Q: The target is a GTP-binding protein from Alphaproteobacteria, with this sequence: MTHIAQHLHDAFPEHSALIATLKIDDAHFQGLAEDFDALDQAIVHAEAGDDPATYERIEAMKKERLALLDTVAAYLAGKV

The starting antibody Fv, numbered sequentially along each chain, is: VH: EVTLKESGPALVKPTQTLTLTCTFSGFFDDYEILAAGWIRQPPGKALEWLANIEFDDEKSYNPSLKNRLTISKDTSKNQVVLTMTNMDPVDTATYYCARTRVGYFRVWGQGTMVTVSS VL: DIQMTQSPSSLSASVGDRVTITCLASEDINNFLAWYQQKPGKAPKLLIYAASTLRSGVPSRFSGSGSGTDYTLTISSLQPEDFATYYCQQAYTVPITFGGGTKVEIK

Modelled complex:
Amino acid sequence: MTHIAQHLHDAFPEHSALIATLKIDDAHFQGLAEDFDALDQAIVHAEAGDDPATYERIEAMKKERLALLDTVAAYLAGKV
Amino acid sequence: EVTLKESGPALVKPTQTLTLTCTFSGFFDDYEILAAGWIRQPPGKALEWLANIEFDDEKSYNPSLKNRLTISKDTSKNQVVLTMTNMDPVDTATYYCARTRVGYFRVWGQGTMVTVSS
Amino acid sequence: DIQMTQSPSSLSASVGDRVTITCLASEDINNFLAWYQQKPGKAPKLLIYAASTLRSGVPSRFSGSGSGTDYTLTISSLQPEDFATYYCQQAYTVPITFGGGTKVEIK
Repeated sequence: MTHIAQHLHDAFPEHSALIATLKIDDAHFQGLAEDFDALDQAIVHAEAGDDPATYERIEAMKKERLALLDTVAAYLAGKV
Repeated sequence: EVTLKESGPALVKPTQTLTLTCTFSGFFDDYEILAAGWIRQPPGKALEWLANIEFDDEKSYNPSLKNRLTISKDTSKNQVVLTMTNMDPVDTATYYCARTRVGYFRVWGQGTMVTVSS
Repeated sequence: DIQMTQSPSSLSASVGDRVTITCLASEDINNFLAWYQQKPGKAPKLLIYAASTLRSGVPSRFSGSGSGTDYTLTISSLQPEDFATYYCQQAYTVPITFGGGTKVEIK
């Protein structure tokens, strides 16, 4: 099954307005969002290739994406 | 925003061990991911990757350096440390640390010049 | 190991020129390709990752393209601040490897 890219807004629907604001006004959050986009794109590209040689790499990237989501969650909580 | 700064000796004698420290600043809190790589550049030459340490402590090393490298991190100090043994004049280079994500180096330190000479 | 071959090793160009730099990987790297800009005495700066994704804050005159083993960095209209050395880098497998660099000089 092909992985579909997720936006931070989809992961935190309860914070959609806050995310939109922080992407414009907060340099630290802009960095986190760009990091998430890069990682998510890399996963989507690797899965689309369907190359067994990359499966272990994809699993590592997914673990990293979950860790990054935890960082984003903590950051958003600090802004509420 | 996150910034990185390399620290360590500017001059090392042949056969000595080099220890370089990369200090991260500007983290929001303890949930920030500490992951970095080290890259060197001899004067006038291309970039050469040395080692990475990932968010989950997975380590990778340039095999051409024959196990001379050790990379570690201290999350409590926001530091990543590279140790390189048996230094030789050919190891004279600018050493950079860089924040790694998916093997890309998104934020770099200013670099530190290490000269290996008698 | 994946070898990254950049061409040309240097080029001279005028402000306003279209510049193309090529990076050839010895094996398929599945778009795990980055481009860096480096000015003398400065650290490299990431321009493009994932072969074609422009990093935030990088001018839109920079673009990346290619797939498989063949990748290209294009500067659509060269500006005075673009005179630098450019490196490609594969992020597909260990060891991570860089190209030899392309020095872009003013004509």

A: All structures and effects here are computed, by comparing predicted interfaces, and none is measured.

Q: How does a candidate with heavy E32L, heavy F55Y and light R55N fare?

A: It ranks far lower than the start, which remains the parent. In the parent, heavy E32 hydrogen-bonds to target H28, heavy F55 rests against target K63, E64 and A67, and light R55 grazes target E34. The candidate cannot be placed reliably, so contacts single out no mutation.

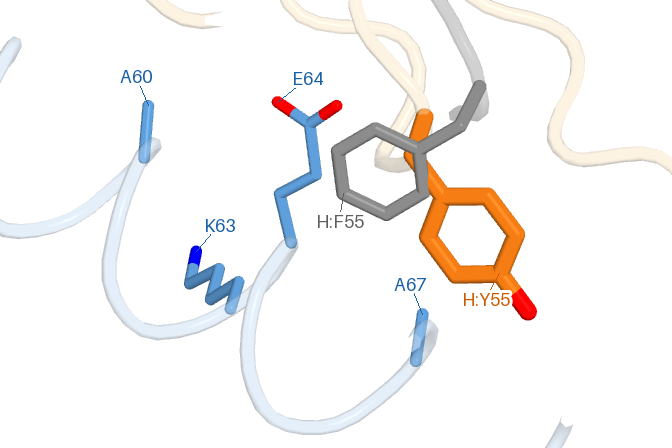
Heavy F55Y, old side chain gray and new orange, with target A60, K63, E64 and A67 in blue. The close-ups each come from a single predicted structure, whose polar contacts are dashed; only those that persist from model to model count as bonds in the text.

Q: What about heavy E32T, heavy T100Y and light Y49I?

A: This set ranks lower. It replaces the side chains that hydrogen-bond to target H28 (heavy E32) and target D37 (light Y49), and adds bulk near target E64. Any of these could matter, but the new binding geometry is uncertain.

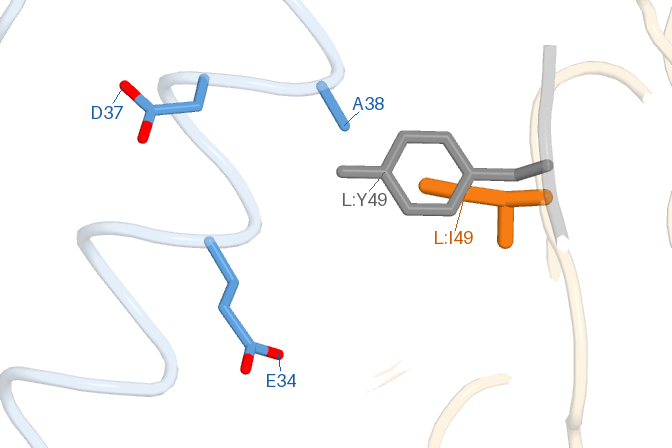
Light Y49I beside target E34, D37 and A38.

Q: And heavy D29N alone?

A: It is predicted to be beneficial and becomes the parent. The aspartate only brushes target A74, and the asparagine brushes A74 and Y75, while heavy Y31 gains contact with target D70. Shedding a negative charge near an acidic surface may help.

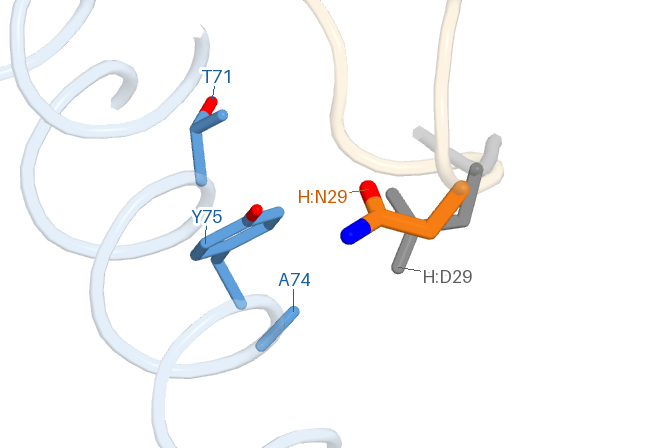
Heavy D29N near target T71, A74 and Y75.

Q: What does heavy V102L do in CDR-H3?

A: It ranks lower. Leucine keeps valine's contacts with target L39 and A42 and reaches A38 and M61, but light F32 leaves target A42 and light T53 loses its hydrogen bond to target Q41. The larger side chain may gain contacts at its neighbors' expense.

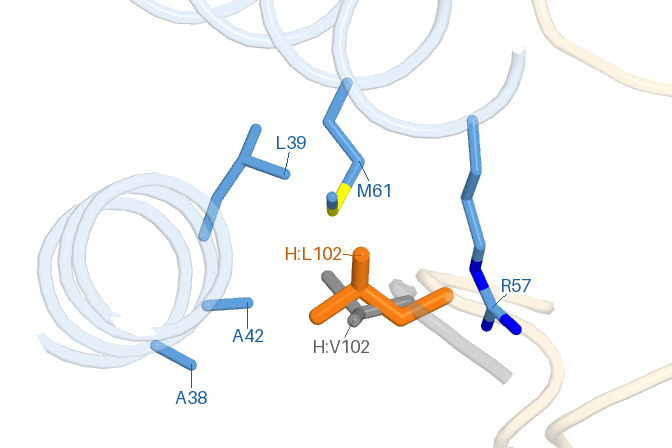
Heavy V102L among target A38, L39, A42, R57 and M61.

Q: How about heavy Y31F, E32Y and V102A together?

A: They are predicted to be deleterious. Heavy F31 loses contact with target D70, and heavy Y32 trades a hydrogen bond to target H28 for packing against target L32. Alanine gives up target L39 and A42, so it may be too small, though its effect is not isolated.

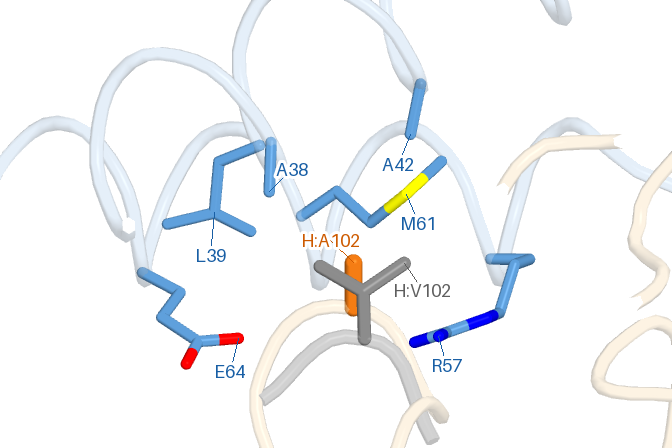
Heavy V102A with target L39, A42, R57 and M61.

Q: What happens with heavy R101I?

A: It ranks far higher and is carried forward. Arginine forms salt bridges with target D35 and E64, whereas isoleucine lies against D35 and L39, and heavy R99 takes over the bridge to target D35. A nonpolar side chain probably suits this spot beside a leucine, with the aspartate still paired.

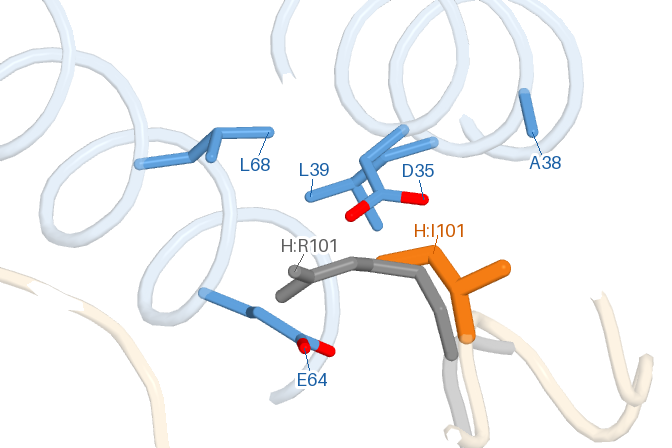
Heavy R101I facing target D35, A38, L39, E64 and L68.

Q: And light I96L?

A: The mutation is predicted to be neutral, and the parent stays. Neither isomer makes lasting contact with the target.

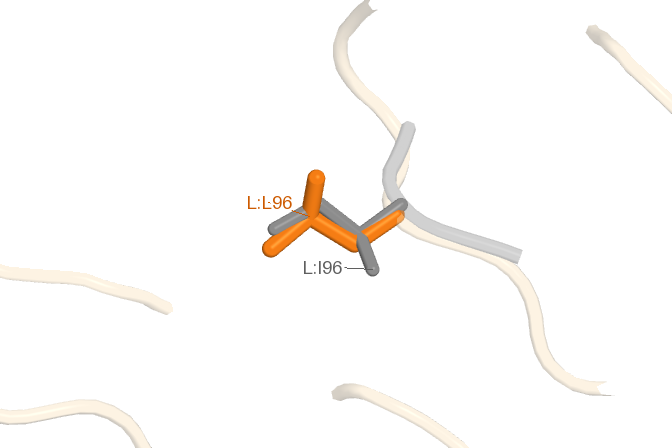
Light I96L, with no target residue near enough to draw.

Q: Where does a candidate with heavy E32R, light Y49L and light T53A land?

A: It ranks higher, and all three mutations enter the parent. The old side chains' hydrogen bonds to target H28, D37 and Q41 disappear. Heavy R32 only skims the target, while light L49 sits against target A38 and light A53 against target Q41. The antibody shifts, bringing heavy F27 onto target H28 and L32 and letting heavy D30 hydrogen-bond to target T71. This new seating may explain the gain, which belongs to the set as a whole.

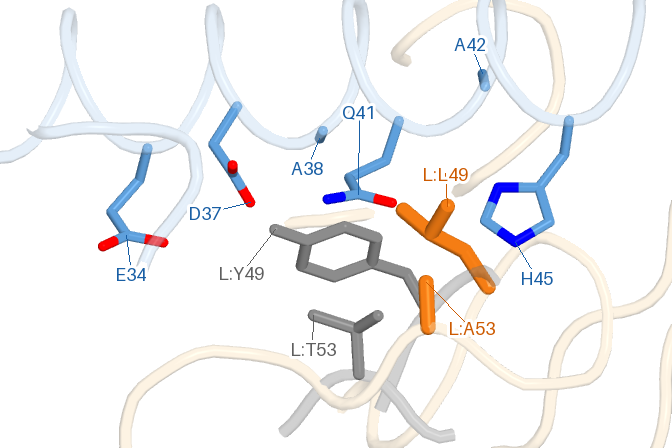
Light Y49L and T53A near target D37, A38, Q41 and H45.

Q: What does heavy R32I do to that parent?

A: It is predicted to be deleterious. Neither side chain touches much, but the contacts just gained by heavy F27 and D30 vanish, and heavy F28 settles against target H28 and Y75. The effect seems indirect, through how CDR-H1 lies.

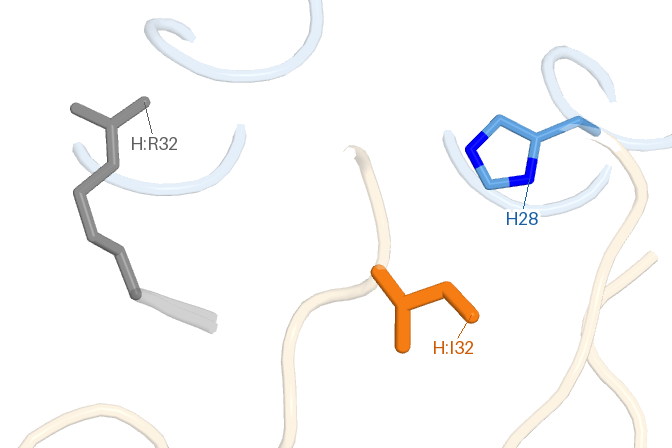
Heavy R32I near target H28, with the old binder laid onto the new pose.

Q: What about heavy G26H, heavy R106Q and light A50D?

A: That candidate ranks far lower. Heavy R106 forms a salt bridge with target D35, hydrogen-bonds to the backbone of target G31 and lies along target E34; glutamine keeps none of this. Light residue 50 moves from target H45 to A42, and heavy H26 stays peripheral. Losing the arginine is a plausible cause, though not separable here.

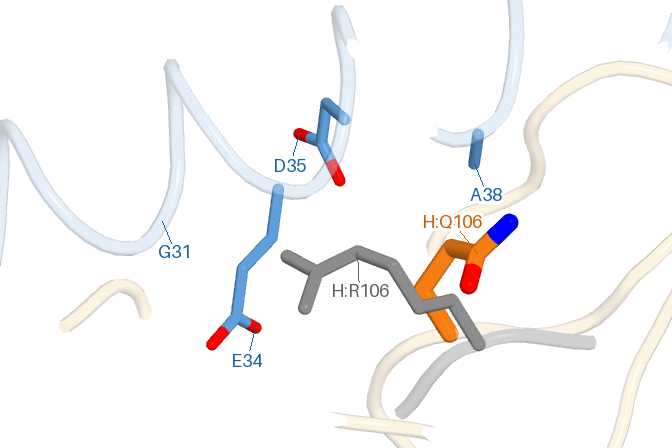
Heavy R106Q beside target G31, E34, D35 and A38.

Q: And heavy R106S by itself?

A: It is predicted to be strongly deleterious. Serine hardly reaches target D35, and both the salt bridge and the bond to target G31 are lost. This isolates the position and suggests that the acidic patch favors a long, positive side chain.

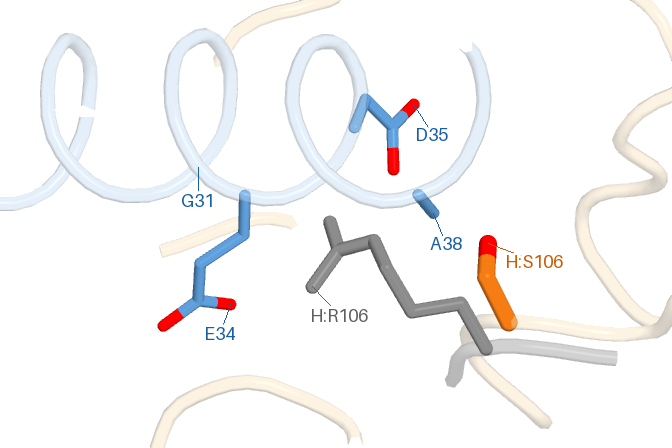
Heavy R106S with target G31, E34, D35 and A38.

Q: How does heavy I101E fare?

A: It ranks far below the parent. Isoleucine nestles against target D35, A38 and L39, while the glutamate candidate has no dependable modelled arrangement. A carboxylate would probably repel target D35 and be costly to bury against nonpolar neighbors.

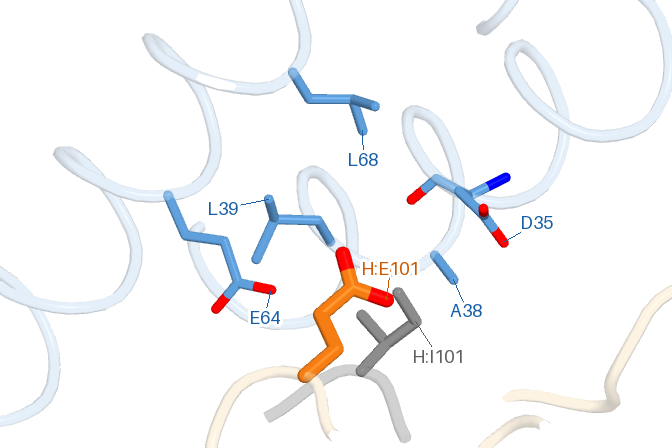
Heavy I101E facing target D35, A38, L39, E64 and L68.

Q: What comes of heavy R106H with light F32M and R55W?

A: The combination ranks far lower. Histidine hydrogen-bonds to target D35 without the salt bridge. Light F32 spans target A46, T54, R57 and M61, of which methionine keeps only T54. Tryptophan replaces light R55's salt bridge to target D37 with packing. Lost charge pairs and lost aromatic coverage could both contribute.

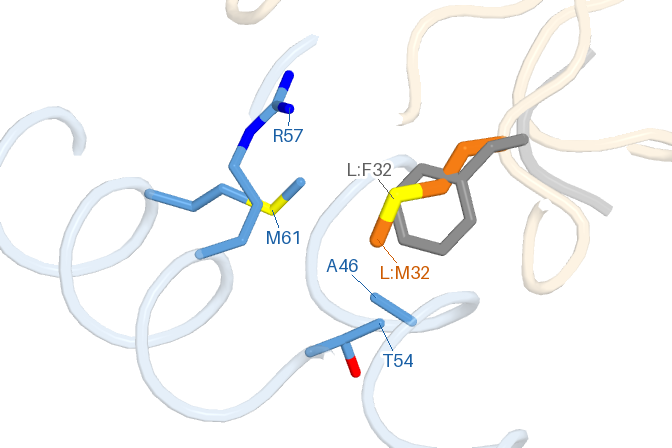
Light F32M among target A46, T54, R57 and M61.

Q: And heavy V102W, heavy R106H and light A53S?

A: These are predicted to be strongly deleterious. Tryptophan leaves target L39, lying against R57, A60 and M61 and hydrogen-bonding to E64. Histidine again lacks the salt bridge to target D35, while light S53 still touches target Q41. The tryptophan's own effect cannot be separated from the others.

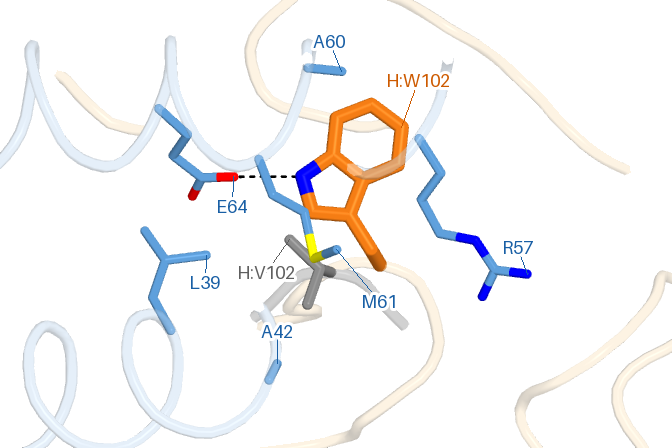
Heavy V102W with target L39, R57, A60, M61 and E64.

Q: How do heavy D30N, heavy R106N and light S56K compare with the parent?

A: Together they rank far lower. Heavy residue 30 loses its hydrogen bond to target T71, and light residue 56 its bond to target E34. Heavy N106 hydrogen-bonds to target D35, which may be a poor substitute for a charge pair.

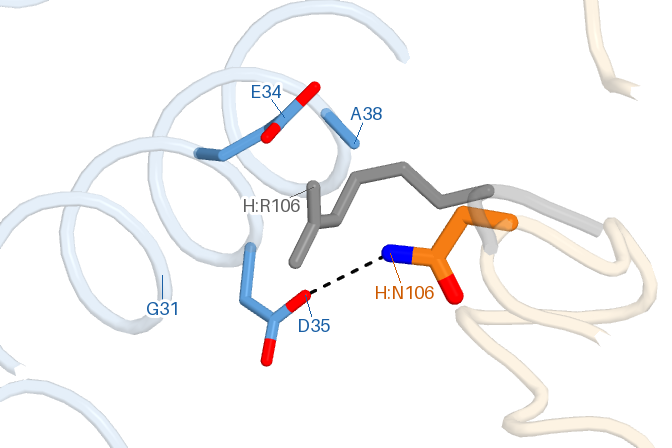
Heavy R106N near target G31, E34, D35 and A38.

Q: What is the effect of heavy F28L?

A: The prediction is strongly deleterious, although the phenylalanine only grazes target H28 and D35. Leucine rests against target Y75, and neighboring heavy F27 comes off target H28 and L32. The ring may therefore help to position the loop.

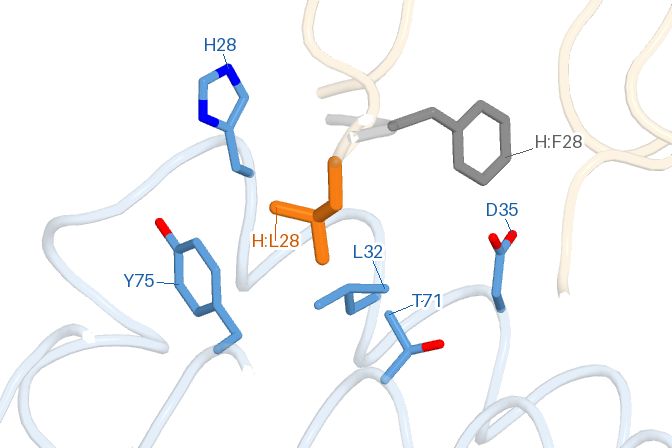
Heavy F28L among target H28, L32, D35, T71 and Y75.

Q: And light A53T, restoring the starting residue?

A: It ranks far lower. Both side chains sit against target Q41, so the local contact does not explain the drop. Elsewhere, heavy F27 loses target H28 and heavy Y104 loses target A42, suggesting that alanine better accommodates this parent's seating.

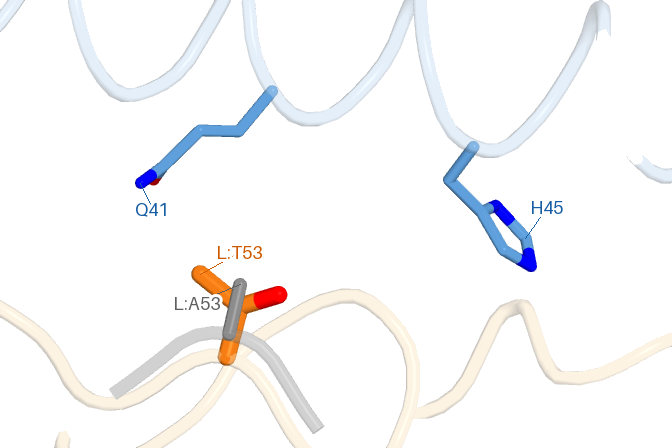
Light A53T beside target Q41 and H45.

Q: Which candidate ranks highest overall?

A: The one carrying heavy D29N, E32R and R101I with light Y49L and T53A. It ranks far higher than the start and has a confidently predicted interface. Its sequence is: VH: EVTLKESGPALVKPTQTLTLTCTFSGFFNDYRILAAGWIRQPPGKALEWLANIEFDDEKSYNPSLKNRLTISKDTSKNQVVLTMTNMDPVDTATYYCARTIVGYFRVWGQGTMVTVSS VL: DIQMTQSPSSLSASVGDRVTITCLASEDINNFLAWYQQKPGKAPKLLILAASALRSGVPSRFSGSGSGTDYTLTISSLQPEDFATYYCQQAYTVPITFGGGTKVEIK

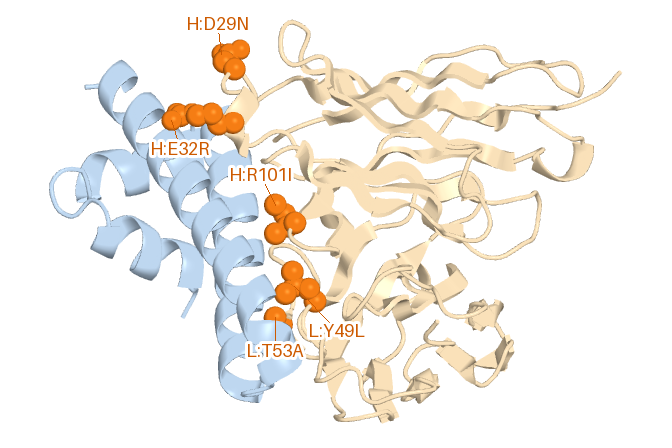
The final complex, target pale blue and binder pale orange, with side chains that differ from the start as orange spheres.

Q: What does this target want from a binder?

A: The predictions favor nonpolar packing flanked by positive charge. Heavy I101 and V102 cover target A38, L39 and M61, and aromatic light F32 extends across target A46, T54 and R57. Heavy R99 and R106 pair with target D35, and light R55 with target D37. They also favor a small residue at light 53, and a CDR-H1 with N29, R32 and F28, arranged so that heavy F27 meets target H28 and L32.

They disfavor replacing heavy R106, putting arginine or glutamate at heavy 101, and enlarging heavy V102 to leucine. Even lightly touching positions such as heavy 28 and 32 call for care, since mutations there are predicted to disturb their neighbors' contacts.